# Substitutions in a nanobody against a DUF1905 protein

A phenylalanine on a target loop stands out at this site, because the starting nanobody gathers several side chains around its ring. The target is a DUF1905 domain-containing protein from Nocardioides, possibly just one domain of it. Every structure and binding effect described here is computed rather than measured.

Target sequence: MESAAAGGEPDGGGTWEFEAEPWPYETGSWVFVTLPEDVDEEVRLLSGPRRGFGSVRVEVSCGSSTWSTSVFPSADGFVLPLKAAVRRAELLEVGSPARFTLRLL

Starting nanobody: QVQLQESGGGLVQAGGSLRLSCAASGNIFSNSPMGWYRQAPGKEREFVAAIFGGGITNYADSVKGRFTISRDNAKNTVYLQMNSLKPEDTAVYYCASGDGKYWGQGTQVTVSS

Folding the sequences together gives this model.
């Protein structure tokens, strides 16, 4: 799967474009996507030494929305939380793949 | 400005269980990562478990399946349920918040064989 921002990450941080399927955390209101394995690996390599509990600050774009957040480490790789406002704006639905651009901050 | 207070440590026989608590005071964002590290005598501090926003959890391989981290945001408290304890789990357990900026004073867990 393609993990690179199209040659567009000359700004010292990694940038990636990928598709991922939103999934809900069990009983909570949170919805996430899991980073594809190749993107996950590169984020781990480029984000440097792990700090605290291993969250990585990122800027994310989806459709017309751009926001800052953190990806969280999990057993299945980094997971990216999707805010309710973004989900509404971009019509992101559980089970329906969407395209994201992620940039290290 | 943030104070973390651990409790629940003690002496327990191998195979037993303990539940650690970490009460946070001060200005903590409800979605800030919180978790536990431990340090055995003569060893470096090691990661045990963390809980992130939305309830996402991550565990050290050595404790997976035996330890469960949980969070009560209304009480600003994080818990570590430790089951099937082994002598190798003997350590001072530290609660930590954020990027490791705030730490508790630690609580001793001793597992006897």
């Amino acid at each position: 799967m393609e993990s690179a921002a199209a040659g567009g990450e000359p700004d010292g941080g990694g940038t990636w474009e990928f598709e991922a399927e939103p999934w809900p955390y069990e009983t909570g209101s949170w919805v996430f996507v899991t980073l594809p394995e190749d993107v996950d690996e590169e984020v781990r390599l480029l984000s440097g030494p792990r700090r605290g509990f291993g969250s990585v600050r990122v800027e994310v774009s989806c459709g017309s929305s751009t926001w800052s957040t953190s990806v969280f480490p999990s057993a299945d790789g980094f997971v990216l939380p999707l805010k309710a406002a973004v989900r509404r704006a971009e019509l992101l639905e559980v089970g329906s793949p969407a395209r994201f651009t992620l940039r290290l901050l | 400005q943030v104070q973390l207070q651990e409790s629940g440590g003690g002496l327990v026989q191998a195979g037993g269980s303990l539940r650690l608590s970490c009460a946070a005071s001060g200005n903590i964002f409800s979605n800030s990562p919180m978790g536990w590290y431990r340090q055995a005598p003569g060893k470096e501090r090691e990661f045990v478990a963390a809980i992130f926003g939305g309830g996402i959890t991550n565990y050290a391989d050595s404790v997976k399946g035996r330890f469960t981290i949980s969070r009560d945001n209304a009480k600003n408290t994080v818990y570590l349920q430790m089951n099937s304890l082994k002598p190798e789990d003997t350590a001072v357990y530290y609660c930590a918040s954020g990027d490791g900026k705030y730490w508790g004073q630690g609580t001793q867990v001793t597992v006897s064989s």

Numbering runs sequentially along each chain, not by an antibody scheme. The loop residue is target Phe53, contacted by binder Tyr37 and Phe47 in the framework and Ala50 and Phe52 in CDR2. Nearby, target Tyr25, Trp30, Phe32, Phe72, Pro73 and Val79 form a largely aromatic, nonpolar patch.

Each round makes one substitution in the template, meaning the best binder so far.

## Round 1: Met34 to Leu

Binder Met34, in CDR1, only grazes target Phe53. The predicted effect of leucine on target engagement is a large reduction relative to the template. No reliable pose emerges, and so light a contact does not explain the loss. Met34 stays.

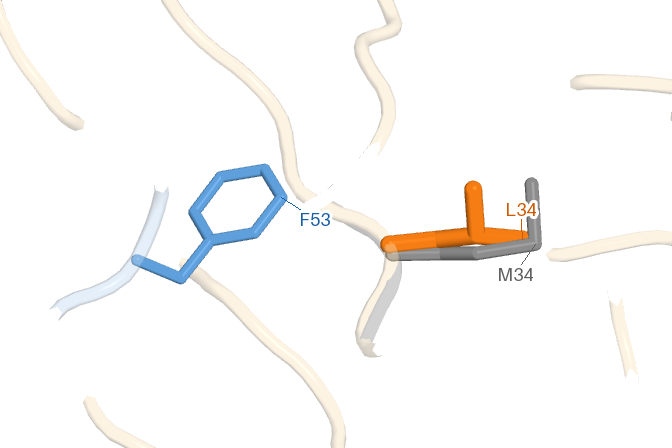
Met34 to Leu, laid onto the template's pose near target Phe53, with the old side chain gray, the new one orange and the target blue. Only one of the repeated predictions is pictured each time, with dashes for its possible hydrogen bonds; only those that persist from model to model count as bonds in the text.

## Round 2: Gly53 to Pro

Binder Gly53, in CDR2, brushes target Trp30, Phe32 and Phe72. In silico, the proline variant's affinity improves over the template. Pro53 packs against target Trp30 and Phe72, while binder Pro33 gains contact with target Phe53 and binder Asn31 leaves Trp30. Proline probably offers the aromatic rings a compact nonpolar surface while stiffening the loop. It is carried forward.

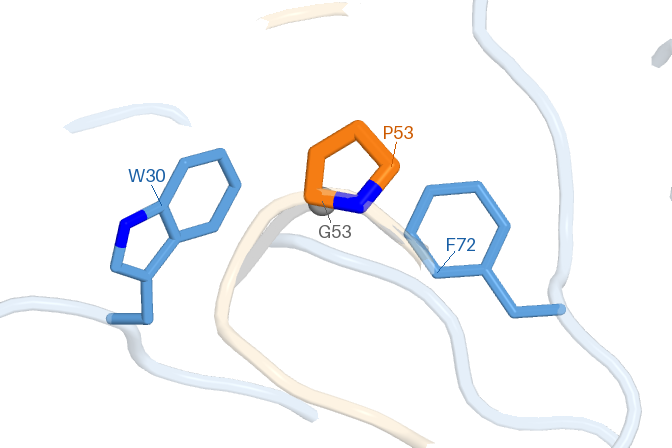
Gly53 to Pro, with target Trp30 and Phe72.

## Round 3: Gly54 to Phe

Binder Gly54, also in CDR2, lightly touches target Tyr25, Trp30 and Phe32. With phenylalanine here, predicted binding is far down on the template. The variant has no dependable pose. The ring may need more room than is available, or the loop may need glycine's backbone freedom. Gly54 stays.

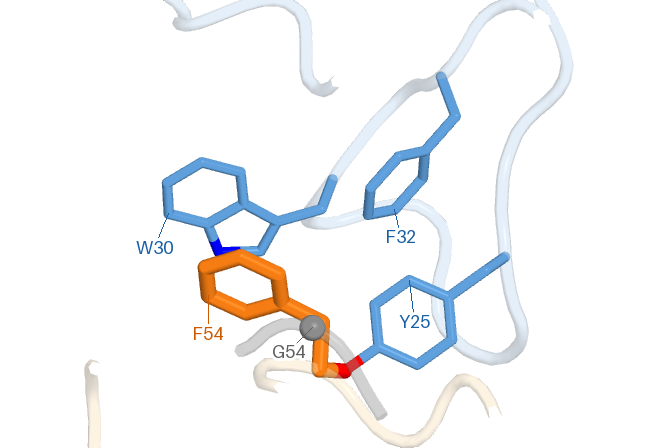
Gly54 to Phe, with target Tyr25, Trp30 and Phe32.

## Round 4: Ile56 to Thr

Binder Ile56, in CDR2, rests against target Tyr25, Phe32, Phe72 and Val79. Grafting threonine onto the template greatly loosens its modelled grip. The complex cannot be placed with confidence, plausibly because a hydroxyl is costly to bury among these nonpolar surfaces. Ile56 stays.

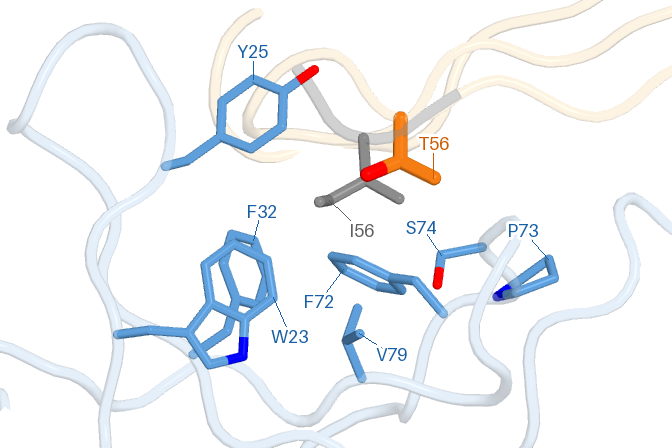
Ile56 to Thr, with target residues including Tyr25, Phe32, Phe72 and Val79.

## Round 5: Gly35 to Ala

Binder Gly35, in CDR1, makes marginal contact with target Phe53. Alanine's computed effect on engagement is a steep drop from the template, and no trustworthy pose results. The missing side chain of glycine may leave space for the target's ring, so that even a methyl group intrudes. Gly35 is kept.

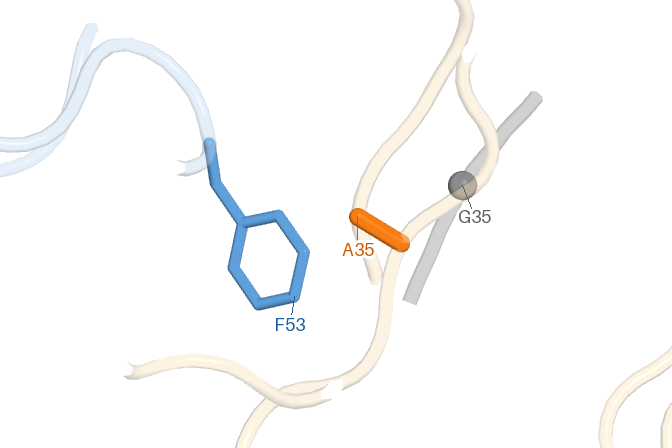
Gly35 to Ala, with target Phe53.

## Round 6: Gly98 to Glu

Binder Gly98, in CDR3, has no consistent contact with the target. The glutamate variant's predicted affinity rises above the template's. Glu98 just reaches target Phe53, and binder Asn58 gains a hydrogen bond to that residue's backbone. The longer side chain may help seat the target loop, although its faint contact is an incomplete explanation. Glu98 joins the template.

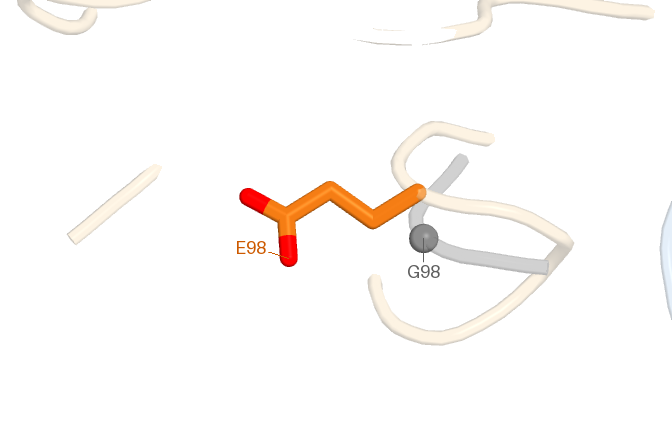
Gly98 to Glu, with no target residue close enough to draw.

## Round 7: Gly54 to Phe

In the template that now carries Glu98, binder Gly54 still skims target Tyr25, Trp30 and Phe32. With phenylalanine, expected binding falls far below the template's. Phe54 meets target Trp30, Phe32, Phe72 and Pro81, but binder Pro53 loses Trp30 and Phe72, and binder Ile56 loses Phe72. The ring seems to gain its contacts by displacing its neighbors. The template is unchanged.

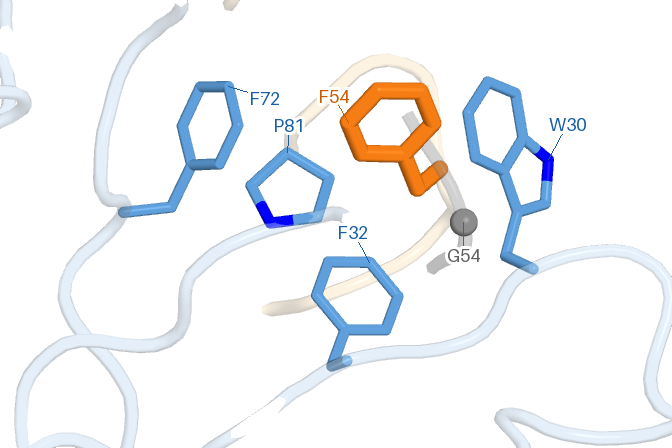
Gly54 to Phe, with target Trp30, Phe32, Phe72 and Pro81.

## Round 8: Gly54 to Arg

Arginine now replaces binder Gly54, at the edge of target Tyr25, Trp30 and Phe32. Grafting it onto the template is predicted to weaken the grip severely, and leaves no reliable pose. Arginine can stack on aromatic rings, but like phenylalanine it is probably too bulky here. Gly54 remains.

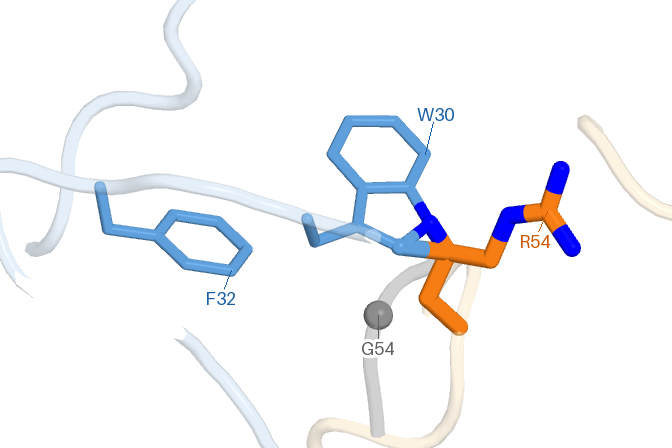
Gly54 to Arg, with target Trp30 and Phe32.

## Round 9: Pro33 to Ala

Binder Pro33, in CDR1, lies against target Phe53. The modelled effect of alanine is improved engagement relative to the template. Ala33 keeps the same contact, so the contacts alone do not explain the gain. A smaller residue with a freer backbone may fit the ring more comfortably. Ala33 is carried forward.

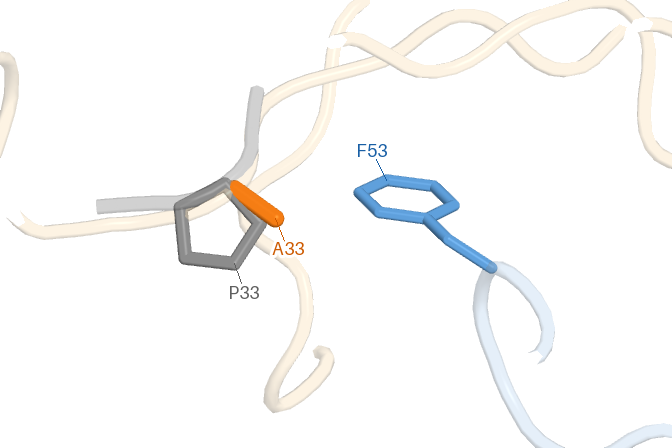
Pro33 to Ala, with target Phe53.

## Round 10: Gly54 to Phe

With Ala33 in the template, phenylalanine again replaces binder Gly54, which touches target Tyr25, Trp30 and Phe32 only faintly. In silico, affinity declines sharply. Phe54 packs against target Trp30, Phe32 and Phe72, while binder Pro53 again loses Trp30 and Phe72 and binder Ile56 loses Ser74. The same result in three templates suggests a local problem of fit. Gly54 stays.

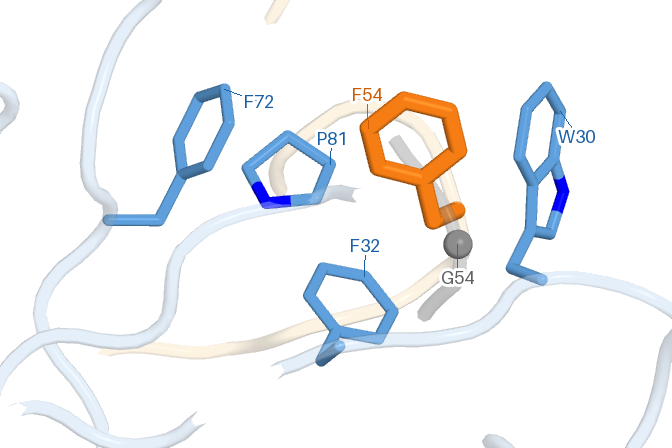
Gly54 to Phe, with target Trp30, Phe32, Phe72 and Pro81.

## Round 11: Phe52 to Met

Binder Phe52, in CDR2, bridges target Phe53, Phe72 and Pro73. With methionine, predicted binding is far lower than the template's. Met52 contacts target Phe32 and Phe72 but gives up Phe53 and Pro73. Binder Ala50 picks up Phe72, while binder Pro53 loses it and binder Ile56 loses Ser74. A broad, rigid ring likely links the target's loop and patch better than a flexible chain does. Phe52 is kept.

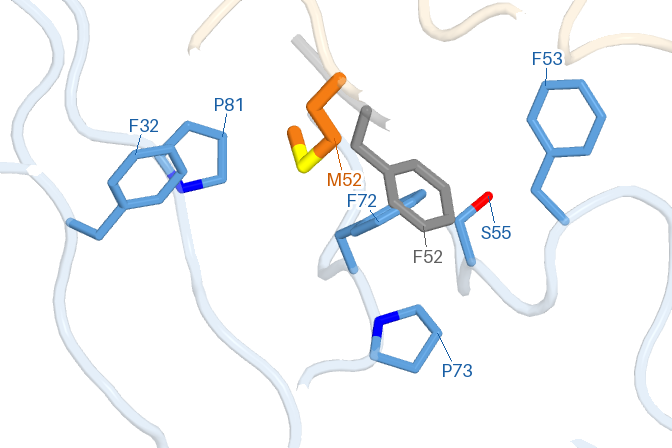
Phe52 to Met, with target residues including Phe32, Phe53, Phe72 and Pro73.

## Round 12: Ser32 to Phe

Binder Ser32, in CDR1, makes no lasting contact with the target. Grafting phenylalanine onto the template leaves its computed grip about the same. The ring finds no steady partner either, which probably explains the tolerance, though binder Asn58 gains a hydrogen bond to target Arg50. The template keeps Ser32.

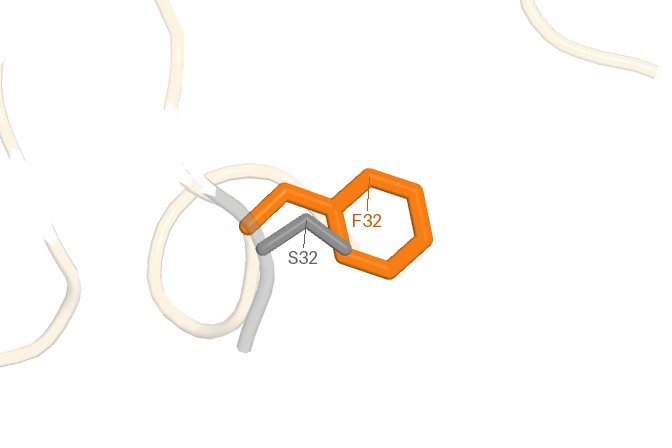
Ser32 to Phe, with no target residue near enough to draw.

## Round 13: Met34 to Glu

Binder Met34 still only brushes target Phe53. Glutamate's predicted effect is engagement comparable to the template's. Glu34 touches the ring just as lightly. Binder Glu98 gains packing against target Gly52 and hydrogen bonds to the backbone of target Phe53 and Gly54, while binder Ile56 loses Ser74. The contacts do not say why glutamate is tolerated when leucine, in an earlier template, is not. Met34 stays.

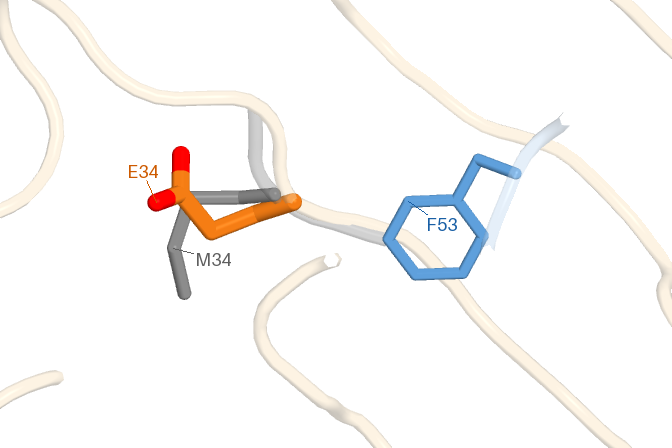
Met34 to Glu, with target Phe53.

## Round 14: Pro53 to Gly

Binder Pro53 sits against target Trp30 and Phe72. On restoring glycine, modelled affinity declines relative to the template. Gly53 merely skims target Trp30, Phe32 and Phe72, supporting the inference that proline's ring supplies useful packing. Pro53 is retained.

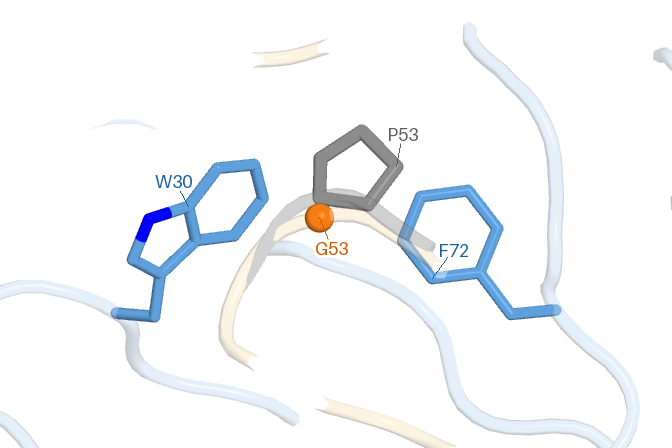
Pro53 to Gly, with target Trp30 and Phe72.

## Round 15: Glu98 to Gly

In the current template, binder Glu98 packs against target Phe53 and hydrogen-bonds to target Ser55. With glycine back, expected binding is far down. Gly98 only grazes target Gly52 and Phe53. Glutamate probably contributes twice, with its nonpolar stem against the ring and its carboxylate toward the serine. Glu98 is retained.

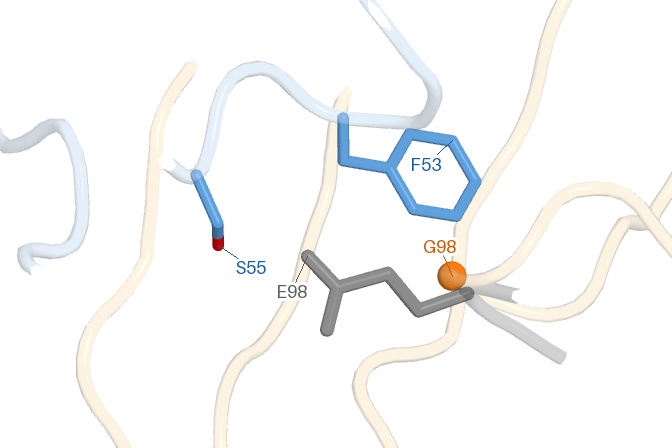
Glu98 to Gly, with target Phe53 and Ser55.

## Round 16: Asn58 to Pro

Binder Asn58, in CDR2, contacts target Pro73. Grafting proline onto the template greatly loosens its predicted grip, and no dependable pose is found. Proline lacks a backbone NH and restricts the chain, so it may distort this stretch of CDR2. Asn58 stays.

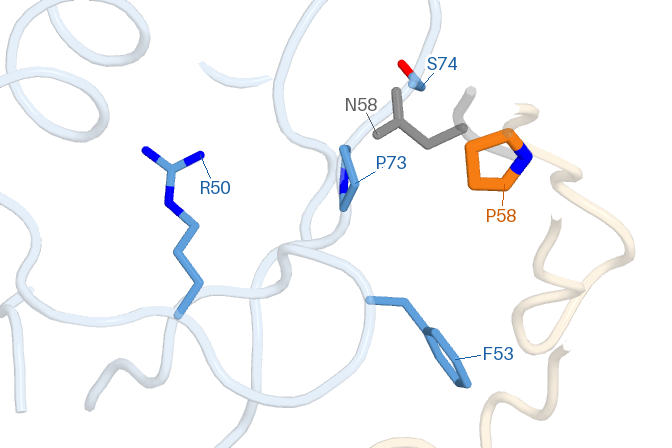
Asn58 to Pro, with target Arg50, Phe53, Pro73 and Ser74.

## Round 17: Ala50 to Met

Binder Ala50, in CDR2, sets its methyl group against target Phe53. The computed effect of methionine on engagement is a large reduction from the template. No convincing pose emerges, likely because the longer side chain fills space that the target's ring needs. Ala50 stays.

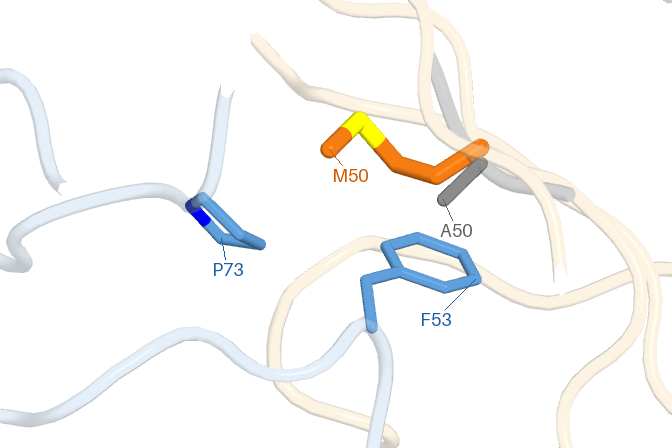
Ala50 to Met, with target Phe53 and Pro73.

## Round 18: Ile56 to Val

Binder Ile56 now contacts target Tyr25, Phe32, Phe72, Ser74 and Val79. In silico, the valine variant's affinity is on par with the template's. Val56 keeps all these partners except Phe72. Valine and threonine have similar shapes, so their different results, albeit in different templates, suggest that nonpolar character matters more here than one extra carbon. Ile56 is kept.

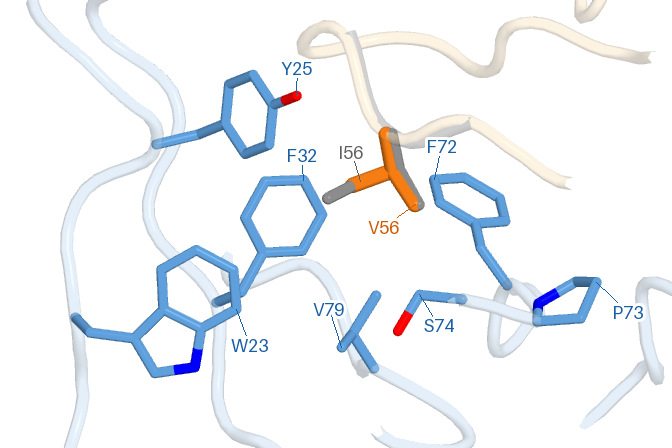
Ile56 to Val, with target residues including Tyr25, Phe32, Phe72, Ser74 and Val79.

## The resulting design

The best design carries Pro33 to Ala, Gly53 to Pro and Gly98 to Glu. It is predicted to bind far better than the starting nanobody, although confidence in its modelled interface is only moderate.

Final sequence: QVQLQESGGGLVQAGGSLRLSCAASGNIFSNSAMGWYRQAPGKEREFVAAIFPGGITNYADSVKGRFTISRDNAKNTVYLQMNSLKPEDTAVYYCASEDGKYWGQGTQVTVSS

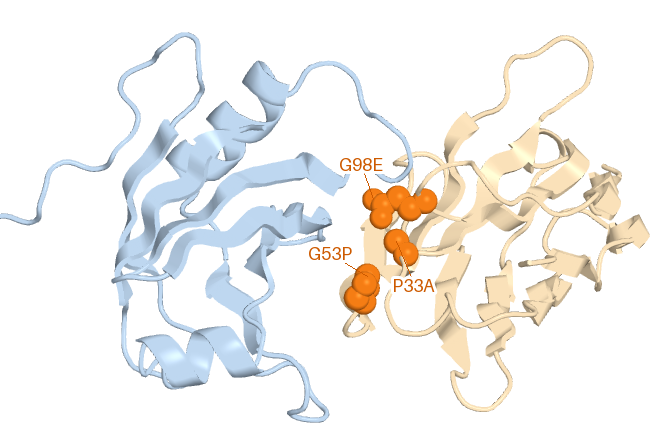
The whole final complex, with the target pale blue, the binder pale orange and the side chains that differ from the start as orange spheres.

## What this target wants from a binder

The predictions favor a roomy, nonpolar pocket for target Phe53. Small residues at binder positions 33, 35 and 50 appear to make the space, and binder Tyr37, Phe47 and Phe52 provide aromatic walls. Binder Glu98 adds packing and a hydrogen bond to target Ser55. Two other hydrogen bonds persist from the start, though neither is tested directly: binder Tyr37 to the backbone of target Gly52, and the backbone of binder Gly55 to target Tyr25.

Against the neighboring patch, the predictions favor an aromatic ring at binder position 52, proline at 53, glycine at 54, isoleucine or valine at 56, and keeping Asn58 beside target Pro73. They disfavor added bulk at binder positions 35, 50 and 54, methionine at 52, a polar group at 56, proline at 58 and, for unclear reasons, leucine at 34. Extra contacts, even between aromatic rings, are not expected to help when they displace packing that is already there.